The target is a peptidase from a viral metagenome, or possibly one domain of it.

Target sequence: MCLSLLRSLFCAKGGELPSPGNWIPWDNIIIQDGKLTVILPVGVKYWLCGVGESGSMDPVMDAGTMCLMFEVKDGTPVSADDLIVGDIAVYRKPTEVNNFLIRHRIIGKGEDELGRYFTFRGDNNNSPDKFRIRDDMVRWVVAAMFYGKEET

Starting minibinder sequence: PETIRVTIHFFETDDAVYMVVLSSEGRVEVFRKDDEGTVSDLGSREMDVSDLLAVREFLEEVAPEVADDFSERNGV

Predicted complex (target, then binder):
Amino acid sequence: MCLSLLRSLFCAKGGELPSPGNWIPWDNIIIQDGKLTVILPVGVKYWLCGVGESGSMDPVMDAGTMCLMFEVKDGTPVSADDLIVGDIAVYRKPTEVNNFLIRHRIIGKGEDELGRYFTFRGDNNNSPDKFRIRDDMVRWVVAAMFYGKEET
Amino acid sequence: PETIRVTIHFFETDDAVYMVVLSSEGRVEVFRKDDEGTVSDLGSREMDVSDLLAVREFLEEVAPEVADDFSERNGV
Repeated sequence: MCLSLLRSLFCAKGGELPSPGNWIPWDNIIIQDGKLTVILPVGVKYWLCGVGESGSMDPVMDAGTMCLMFEVKDGTPVSADDLIVGDIAVYRKPTEVNNFLIRHRIIGKGEDELGRYFTFRGDNNNSPDKFRIRDDMVRWVVAAMFYGKEET
Repeated sequence: PETIRVTIHFFETDDAVYMVVLSSEGRVEVFRKDDEGTVSDLGSREMDVSDLLAVREFLEEVAPEVADDFSERNGV
């Protein structure tokens, strides 16, 4: 399958895994010859980055996938209140002071005496991540993915 | 209403796909994906991205392989 302009809207279906939320309204996606433009509210910070070779999100994300991500930050149009089960997000590992970041899928929400938490798992992992992730630990959410075609 | 426009230009060469990302907040970012799937960050620069000639000049510096294609597509 050759992707040129709209492949960011494709992802491989994983069985009956929950679907991510709709982070970019269709009216804010503009496709022109050789260009893709997304229109964002002021205050949304984006990051376009590649995917490492860990394999933890196979088959949906592998080496060669580019992700468009939005910063998750209270007081902006993209906050932890907007996250749903099925979203792919980047969180800061709770035991690390620096930005040791993990990109996995939200598989659950819960509440305990400290408030709301999210649980995560890599799509290719056998078990959930061990952490209860709080709002301020979620740094980015994946809004789009690009699957580049290798030239033959 | 105030908005931010993020425009991603895609250019193909014999052995790579380039992404030239223009943010209306005044930043250009350039990425290259080779035929093995490796993505490289070729650089970024703060600039007025509506100045397409300036963007072309930056591309000559970091990704000369696609600078002519950028100019042809954008009339600069």

All structures and binding outcomes here are computer predictions, and none has been measured.

## Variant 1: T7D

The binder's Thr7, in its first strand, rests against the target's Lys35 and hydrogen-bonds to its Thr37. What happens when T7D puts a negative charge there?

Prediction: Predicted binding is essentially unchanged. Asp7 keeps these contacts and adds a salt bridge to Lys35, whose benefit may be offset by the cost of drawing charged groups out of water. The starting design remains the parent, the design on which the next variant is built.

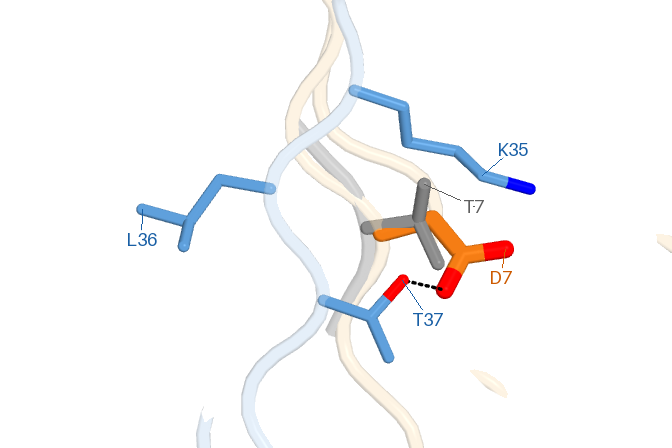
T7D beside target Lys35, Leu36 and Thr37, with the old side chain in gray, the new one in orange and target residues in blue. The close-ups each come from a single predicted structure, whose polar contacts are dashed; some don't hold up in repeat predictions, and the text doesn't count them.

## Variant 2: V6I, T7D, V39I

Binder Val6 pairs its backbone with target Val38 and touches both that residue and target Tyr46. Binder Val39, in the fourth strand, meets target Met66. What if V6I and V39I enlarge both valines, together with T7D?

Prediction: The combination is predicted to improve binding. Ile6 keeps the backbone bond and lies against target Leu40 and Tyr46, Ile39 reaches target Gly64 as well as Met66, and Asp7 forms its salt bridge. Since T7D alone made little difference, fuller hydrophobic packing is a likely reason, though neither isoleucine is tested alone. All three mutations enter the parent.

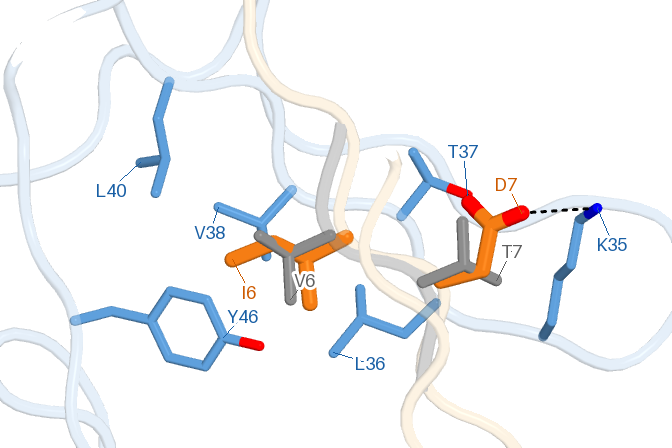
V6I and T7D with target Lys35, Leu36, Thr37, Val38, Leu40 and Tyr46.

## Variant 3: R5E, E29Q, I39V

Binder Arg5 lies on the target's Thr37 and Ile39, near its like-charged Lys35. Binder Glu29 hydrogen-bonds to target Tyr46, and the binder's own Ile39 touches target Gly64 and Met66. How do R5E, E29Q and I39V fare together?

Prediction: This variant is predicted to bind more weakly. It cannot be placed reliably on the target, so no contacts are available to explain the loss or single out a mutation. The parent stays.

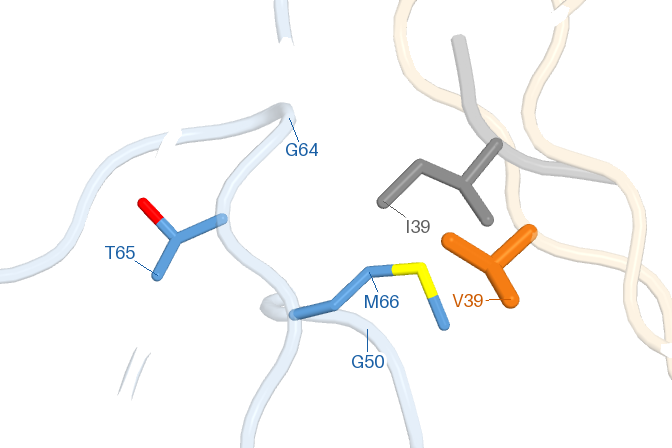
I39V near target Gly50, Gly64, Thr65 and Met66.

## Variant 4: A16H

Ala16, in the binder's second strand, only grazes target Glu150. Does the larger, polar side chain of A16H matter?

Prediction: No real change in affinity is expected. His16 finds no lasting partner on the target, which suggests that it lies outside the working interface. The mutation is dropped.

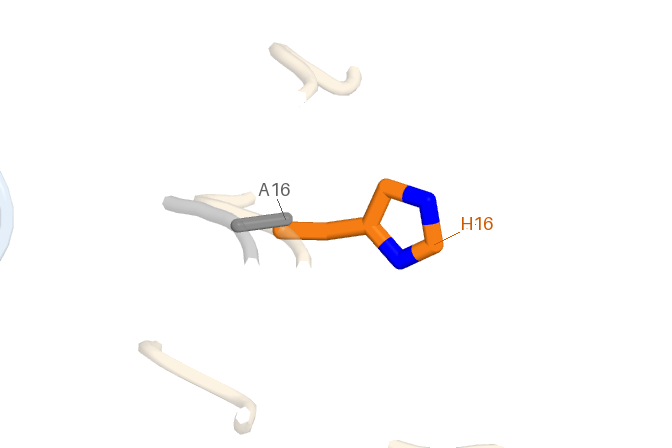
A16H, with no target residue near enough to draw.

## Variant 5: T3Y, D15E, S23V

In the binder's loops, Thr3 touches target Ile39 and Asp15 brushes target Glu150. In its second strand, Ser23 sits against target Tyr46. What follows from T3Y, D15E and S23V?

Prediction: Predicted binding is greatly reduced, and no dependable arrangement of the complex emerges. Crowding by the tyrosine or valine is conceivable, but the three effects cannot be separated. None of the mutations is kept.

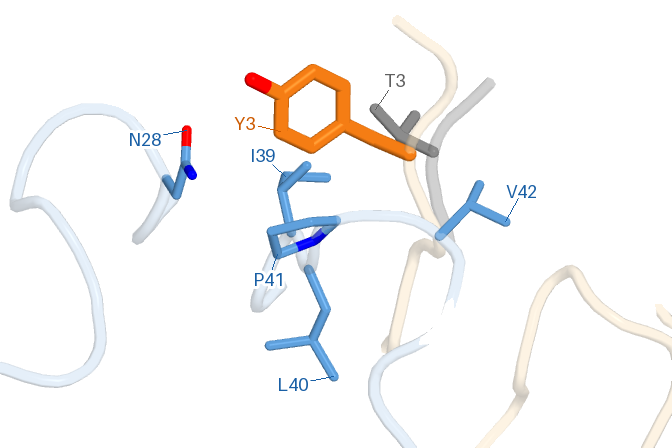
T3Y with target Asn28, Ile39, Leu40, Pro41 and Val42.

## Variant 6: S23Q, E29D, F31Q

Binder Ser23 and Glu29 both meet target Tyr46, while Phe31, in the binder's third strand, covers target Leu48 and Met66. What do S23Q, E29D and F31Q do?

Prediction: Together they are expected to reduce affinity. Gln23 still touches Tyr46, but the shorter Asp29 loses the hydrogen bond, and Gln31 hardly reaches Leu48 or Met66. Either the missing bond or the poorly covered hydrophobic patch could be responsible. The parent is retained.

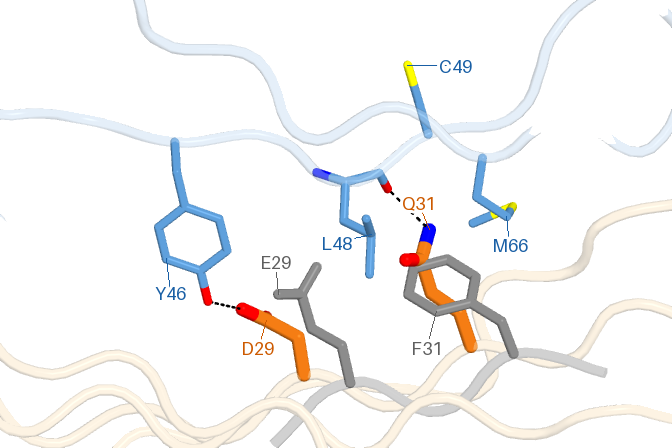
F31Q and E29D with target Tyr46, Leu48, Cys49 and Met66.

## Variant 7: G37S

Gly37, in the binder's fourth strand, makes a backbone hydrogen bond with target Gly64. What if G37S gives it a side chain?

Prediction: Predicted binding stays about level. Ser37 trades that bond for one to target Glu150, which also forms a salt bridge with binder Lys33. The gains and the loss may cancel, and the parent keeps glycine.

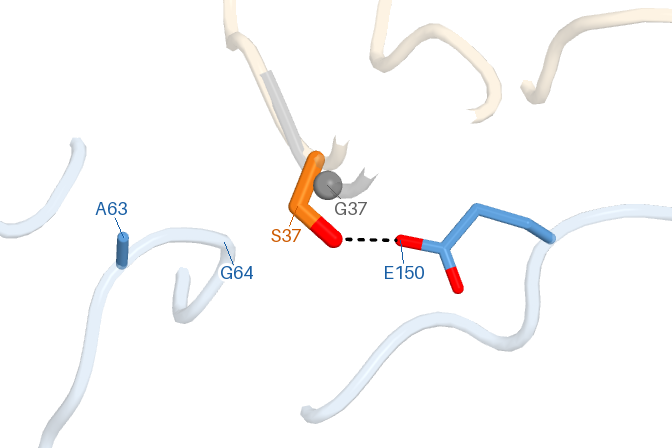
G37S near target Ala63, Gly64 and Glu150.

## Variant 8: E29M

From the binder's third strand, Glu29 hydrogen-bonds to target Tyr46. How does E29M, similar in length but nonpolar, compare?

Prediction: The mutation is predicted to impair binding, and the binder's position on the target becomes uncertain. Methionine cannot match a carboxylate as a hydrogen-bond acceptor, so the link to Tyr46 probably matters. Glu29 stays.

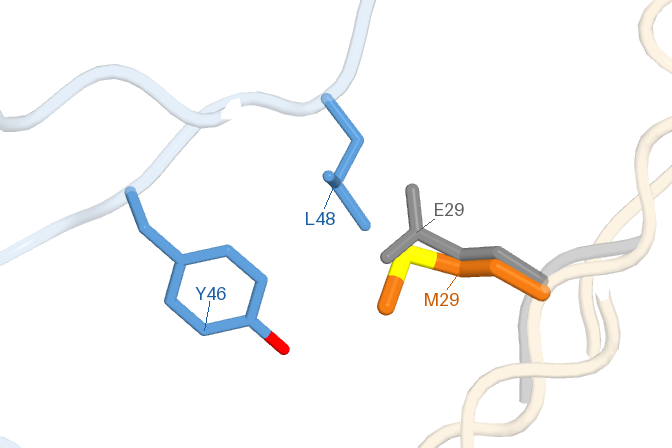
E29M beside target Tyr46 and Leu48.

## Variant 9: T3A

Thr3, in the binder's opening loop, leans on target Ile39. What comes of trimming it with T3A?

Prediction: This variant is predicted to bind more tightly. Ala3 now touches target Val42. Binder Ile4 shifts from Val42 onto target Leu40 and Tyr46, and binder Ile6 gains packing against target Val38. The smaller residue may let its hydrophobic neighbors settle more closely. T3A is carried forward.

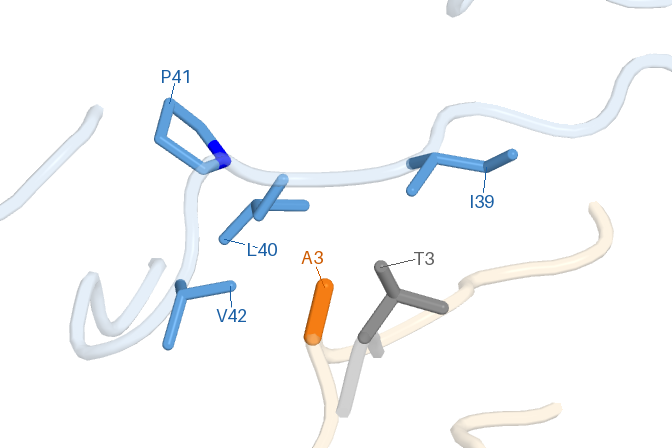
T3A with target Ile39, Leu40, Pro41 and Val42.

## Variant 10: D7S

Binder Asp7 holds a salt bridge to target Lys35 and a hydrogen bond to target Thr37. What is the effect of D7S?

Prediction: Predicted binding is reduced. Ser7 makes only faint contact with target Lys35, Leu36 and Thr37. Threonine did as well as aspartate without a salt bridge, so serine's small size may matter more than its lack of charge. The parent keeps Asp7.

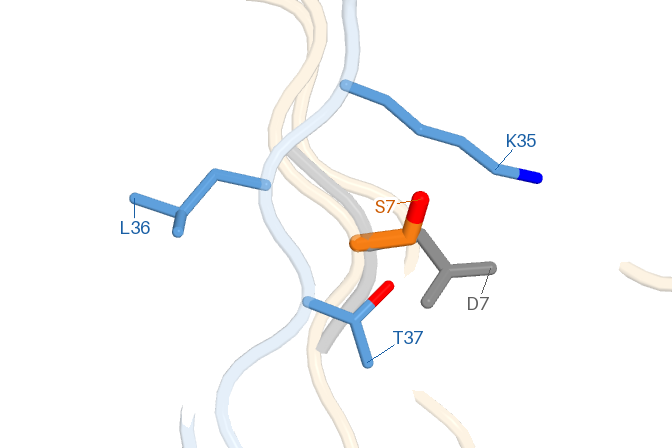
D7S beside target Lys35, Leu36 and Thr37.

## Variant 11: F31Y

Binder Phe31 lies over target Leu48 and Met66. Does adding a hydroxyl through F31Y alter things?

Prediction: Affinity is expected to stay much the same. Tyr31 covers the same residues, suggesting that the ring does the work and the hydroxyl is merely tolerated. Phe31 remains.

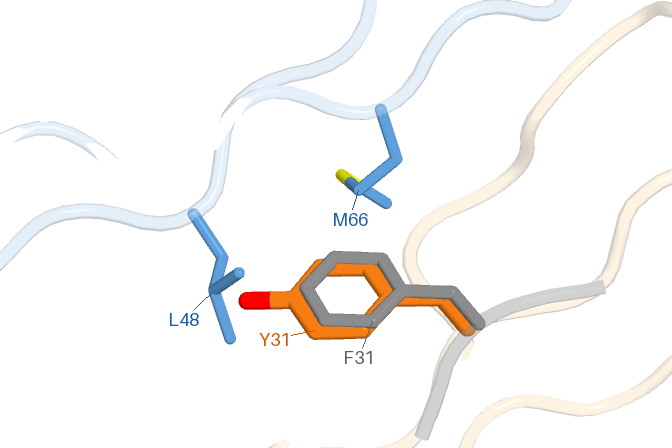
F31Y with target Leu48 and Met66.

## Variant 12: D7M

The parent's Asp7 makes polar bonds to target Lys35 and Thr37. What happens when D7M substitutes a long, uncharged side chain?

Prediction: Predicted binding is about unchanged. Like serine, Met7 only skims target Lys35, Leu36 and Thr37, so the contacts do not explain why the two differ. Methionine's bulk or its fit in a strand may compensate, and the salt bridge appears dispensable. D7M is not adopted.

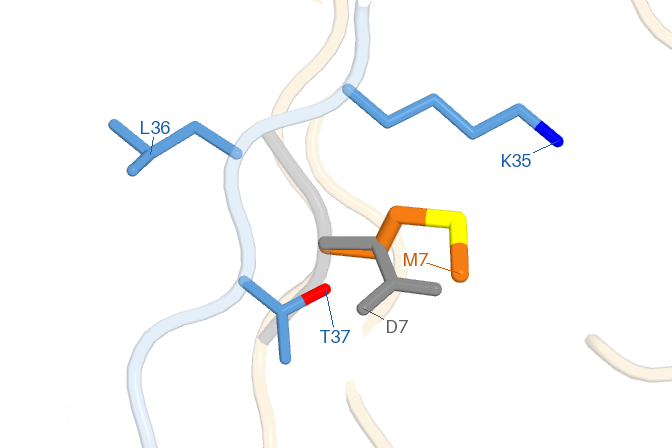
D7M beside target Lys35, Leu36 and Thr37.

## Variant 13: E12R, E29K, I39V

Binder Glu12 touches target Glu150 and Glu151, hydrogen-bonding to the latter's backbone. Binder Glu29 bonds to target Tyr46, and binder Ile39 meets target Gly64 and Met66. What results from the charge reversals E12R and E29K, along with I39V?

Prediction: The set is predicted to impair binding severely. Arg12 still touches Glu151 but loses the hydrogen bond, and Val39 keeps the same partners. Lys29 has no stable target contact, and Tyr46 also loses a bond from binder Arg27. Disruption around Tyr46 would agree with E29M, although the other mutations may contribute. All three are discarded.

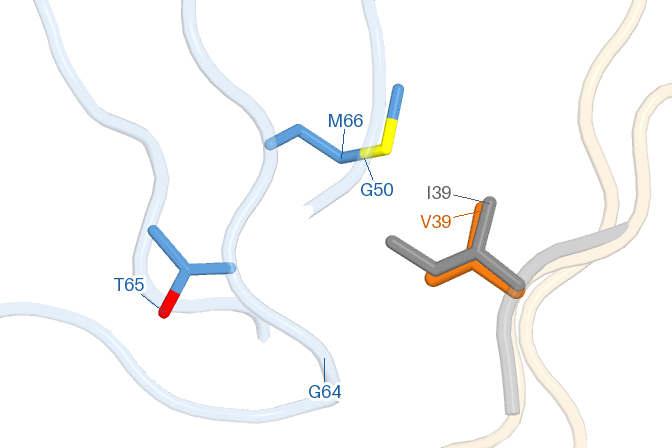
I39V with target Gly50, Gly64, Thr65 and Met66.

## Variant 14: R5Q

Arg5, in the binder's first strand, rests on target Thr37. What if R5Q removes its charge?

Prediction: The variant is predicted to bind about as well as the parent. Gln5 keeps the contact with Thr37, which seems not to require a positive charge. The parent is left as it is.

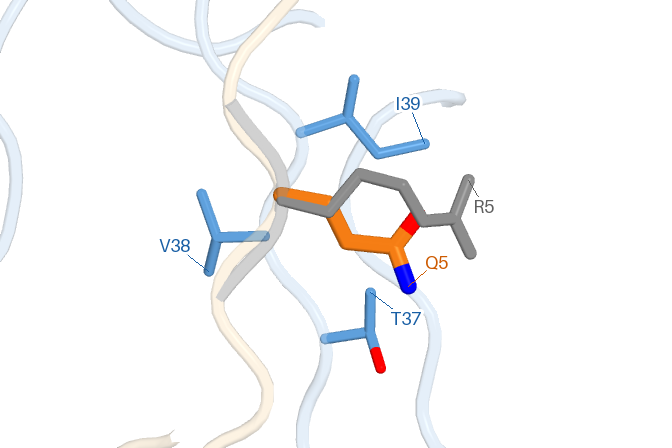
R5Q near target Thr37, Val38 and Ile39.

## Variant 15: H9Y

Further along that strand, binder His9 sits against target Lys35. How does the larger ring of H9Y fare?

Prediction: The mutation is expected to enhance affinity. Tyr9 has the same partner, so the contacts offer no clear explanation. Tyrosine may cover the lysine's hydrocarbon stem better, or steady the strand. H9Y joins the parent.

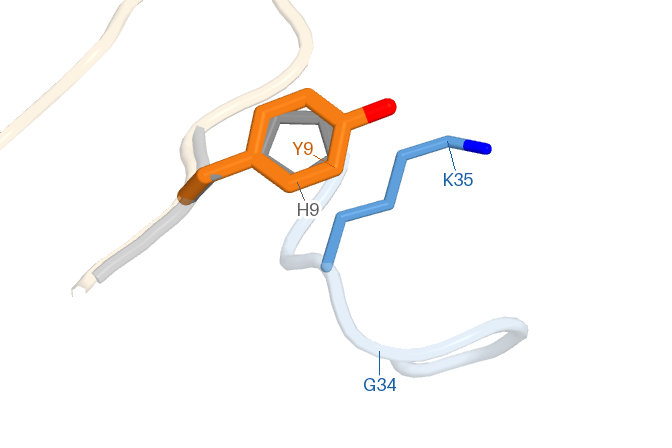
H9Y beside target Gly34 and Lys35.

## Variant 16: T38I

Thr38, in the binder's fourth strand, has no persistent contact with the target. What does making it hydrophobic with T38I do?

Prediction: Little changes in predicted binding. Ile38 comes just within reach of target Glu53 and probably buries too little surface to matter. Thr38 is retained.

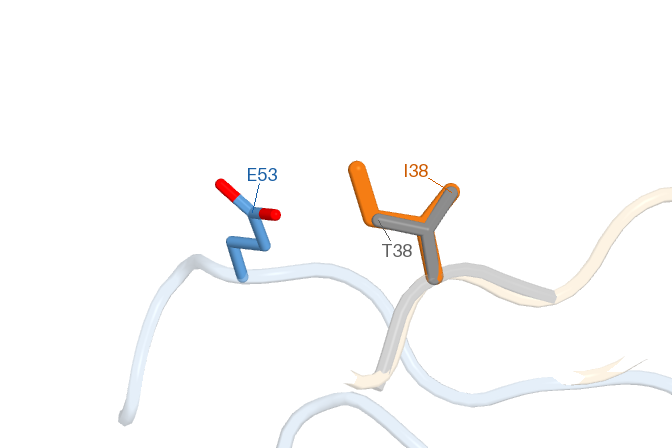
T38I near target Glu53.

## Variant 17: R5T

Binder Arg5 lays a long side chain against target Thr37. What happens with the short, branched replacement R5T?

Prediction: Expected affinity is about the same. Thr5 only brushes target Thr37, Val38 and Ile39, which, alongside R5Q, suggests that this side chain contributes little. Arg5 stays.

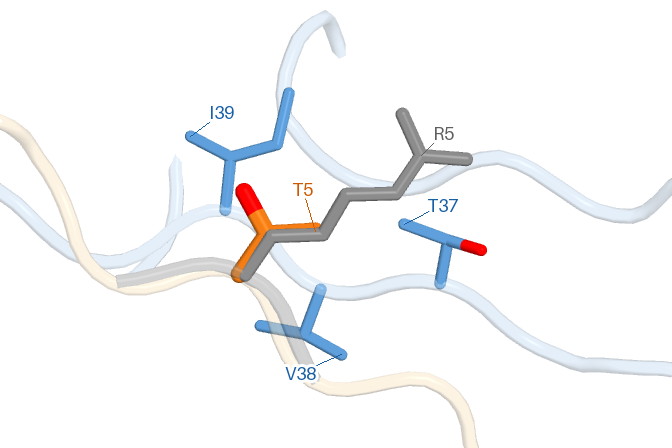
R5T with target Thr37, Val38 and Ile39.

## Variant 18: K33F

Lys33, in the binder's third strand, touches target Gly64 and Gly148 and hydrogen-bonds to their backbones. What if K33F puts an aromatic ring in its place?

Prediction: Predicted binding is improved. Phe33 gives up those bonds and settles against target Met66 and Gly148, while binder Ile39 gains contact with target Thr65. Binder Glu12 also no longer sits close to the like-charged target Glu151. Extending the hydrophobic cluster around Met66 plausibly outweighs the lost bonds. K33F is kept.

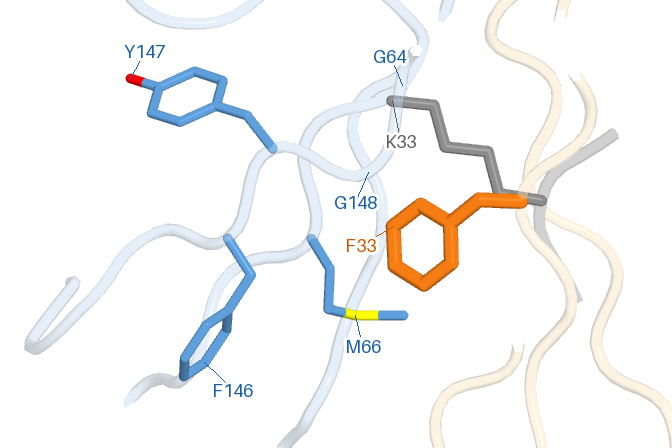
K33F with target Gly64, Met66, Phe146, Tyr147 and Gly148.

## The final design

The best design is variant 18, which carries T3A, V6I, T7D, H9Y, K33F and V39I and is predicted to bind far more tightly than the starting design.

Final sequence: PEAIRIDIYFFETDDAVYMVVLSSEGRVEVFRFDDEGTISDLGSREMDVSDLLAVREFLEEVAPEVADDFSERNGV

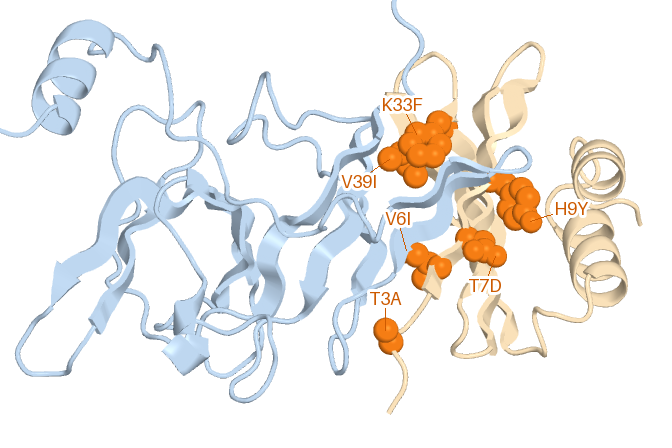
The whole final complex, with the target in pale blue, the binder in pale orange and side chains that differ from the start as orange spheres.

## What this target wants

The predictions favor a binder that extends the target's sheet, with binder Ile4, Ile6 and Ile8 making backbone hydrogen bonds to target Leu40, Val38 and Leu36. Their hydrophobic side chains, with binder Phe10, Met19 and Val21, cover a surface that includes target Tyr46, Leu48 and Phe146. Along this stretch of the binder, alanine is preferred to threonine at position 3, and tyrosine to histidine at position 9.

Around target Met66, the predictions favor large hydrophobic binder residues: phenylalanine or tyrosine at 31, phenylalanine at 33 and perhaps isoleucine at 39, which is never tested alone. The polar contact most worth preserving appears to be the hydrogen bond from binder Glu29 to target Tyr46.

Binder positions 5, 16, 37 and 38 tolerate the single mutations tried without gaining from them, and position 7 accepts threonine, aspartate or methionine. The predictions argue against serine at 7 and against replacing Glu29. Less certainly, since they appear only in combinations, they also disfavor tyrosine at 3, arginine at 12, valine at 23 and the loss of the ring at 31.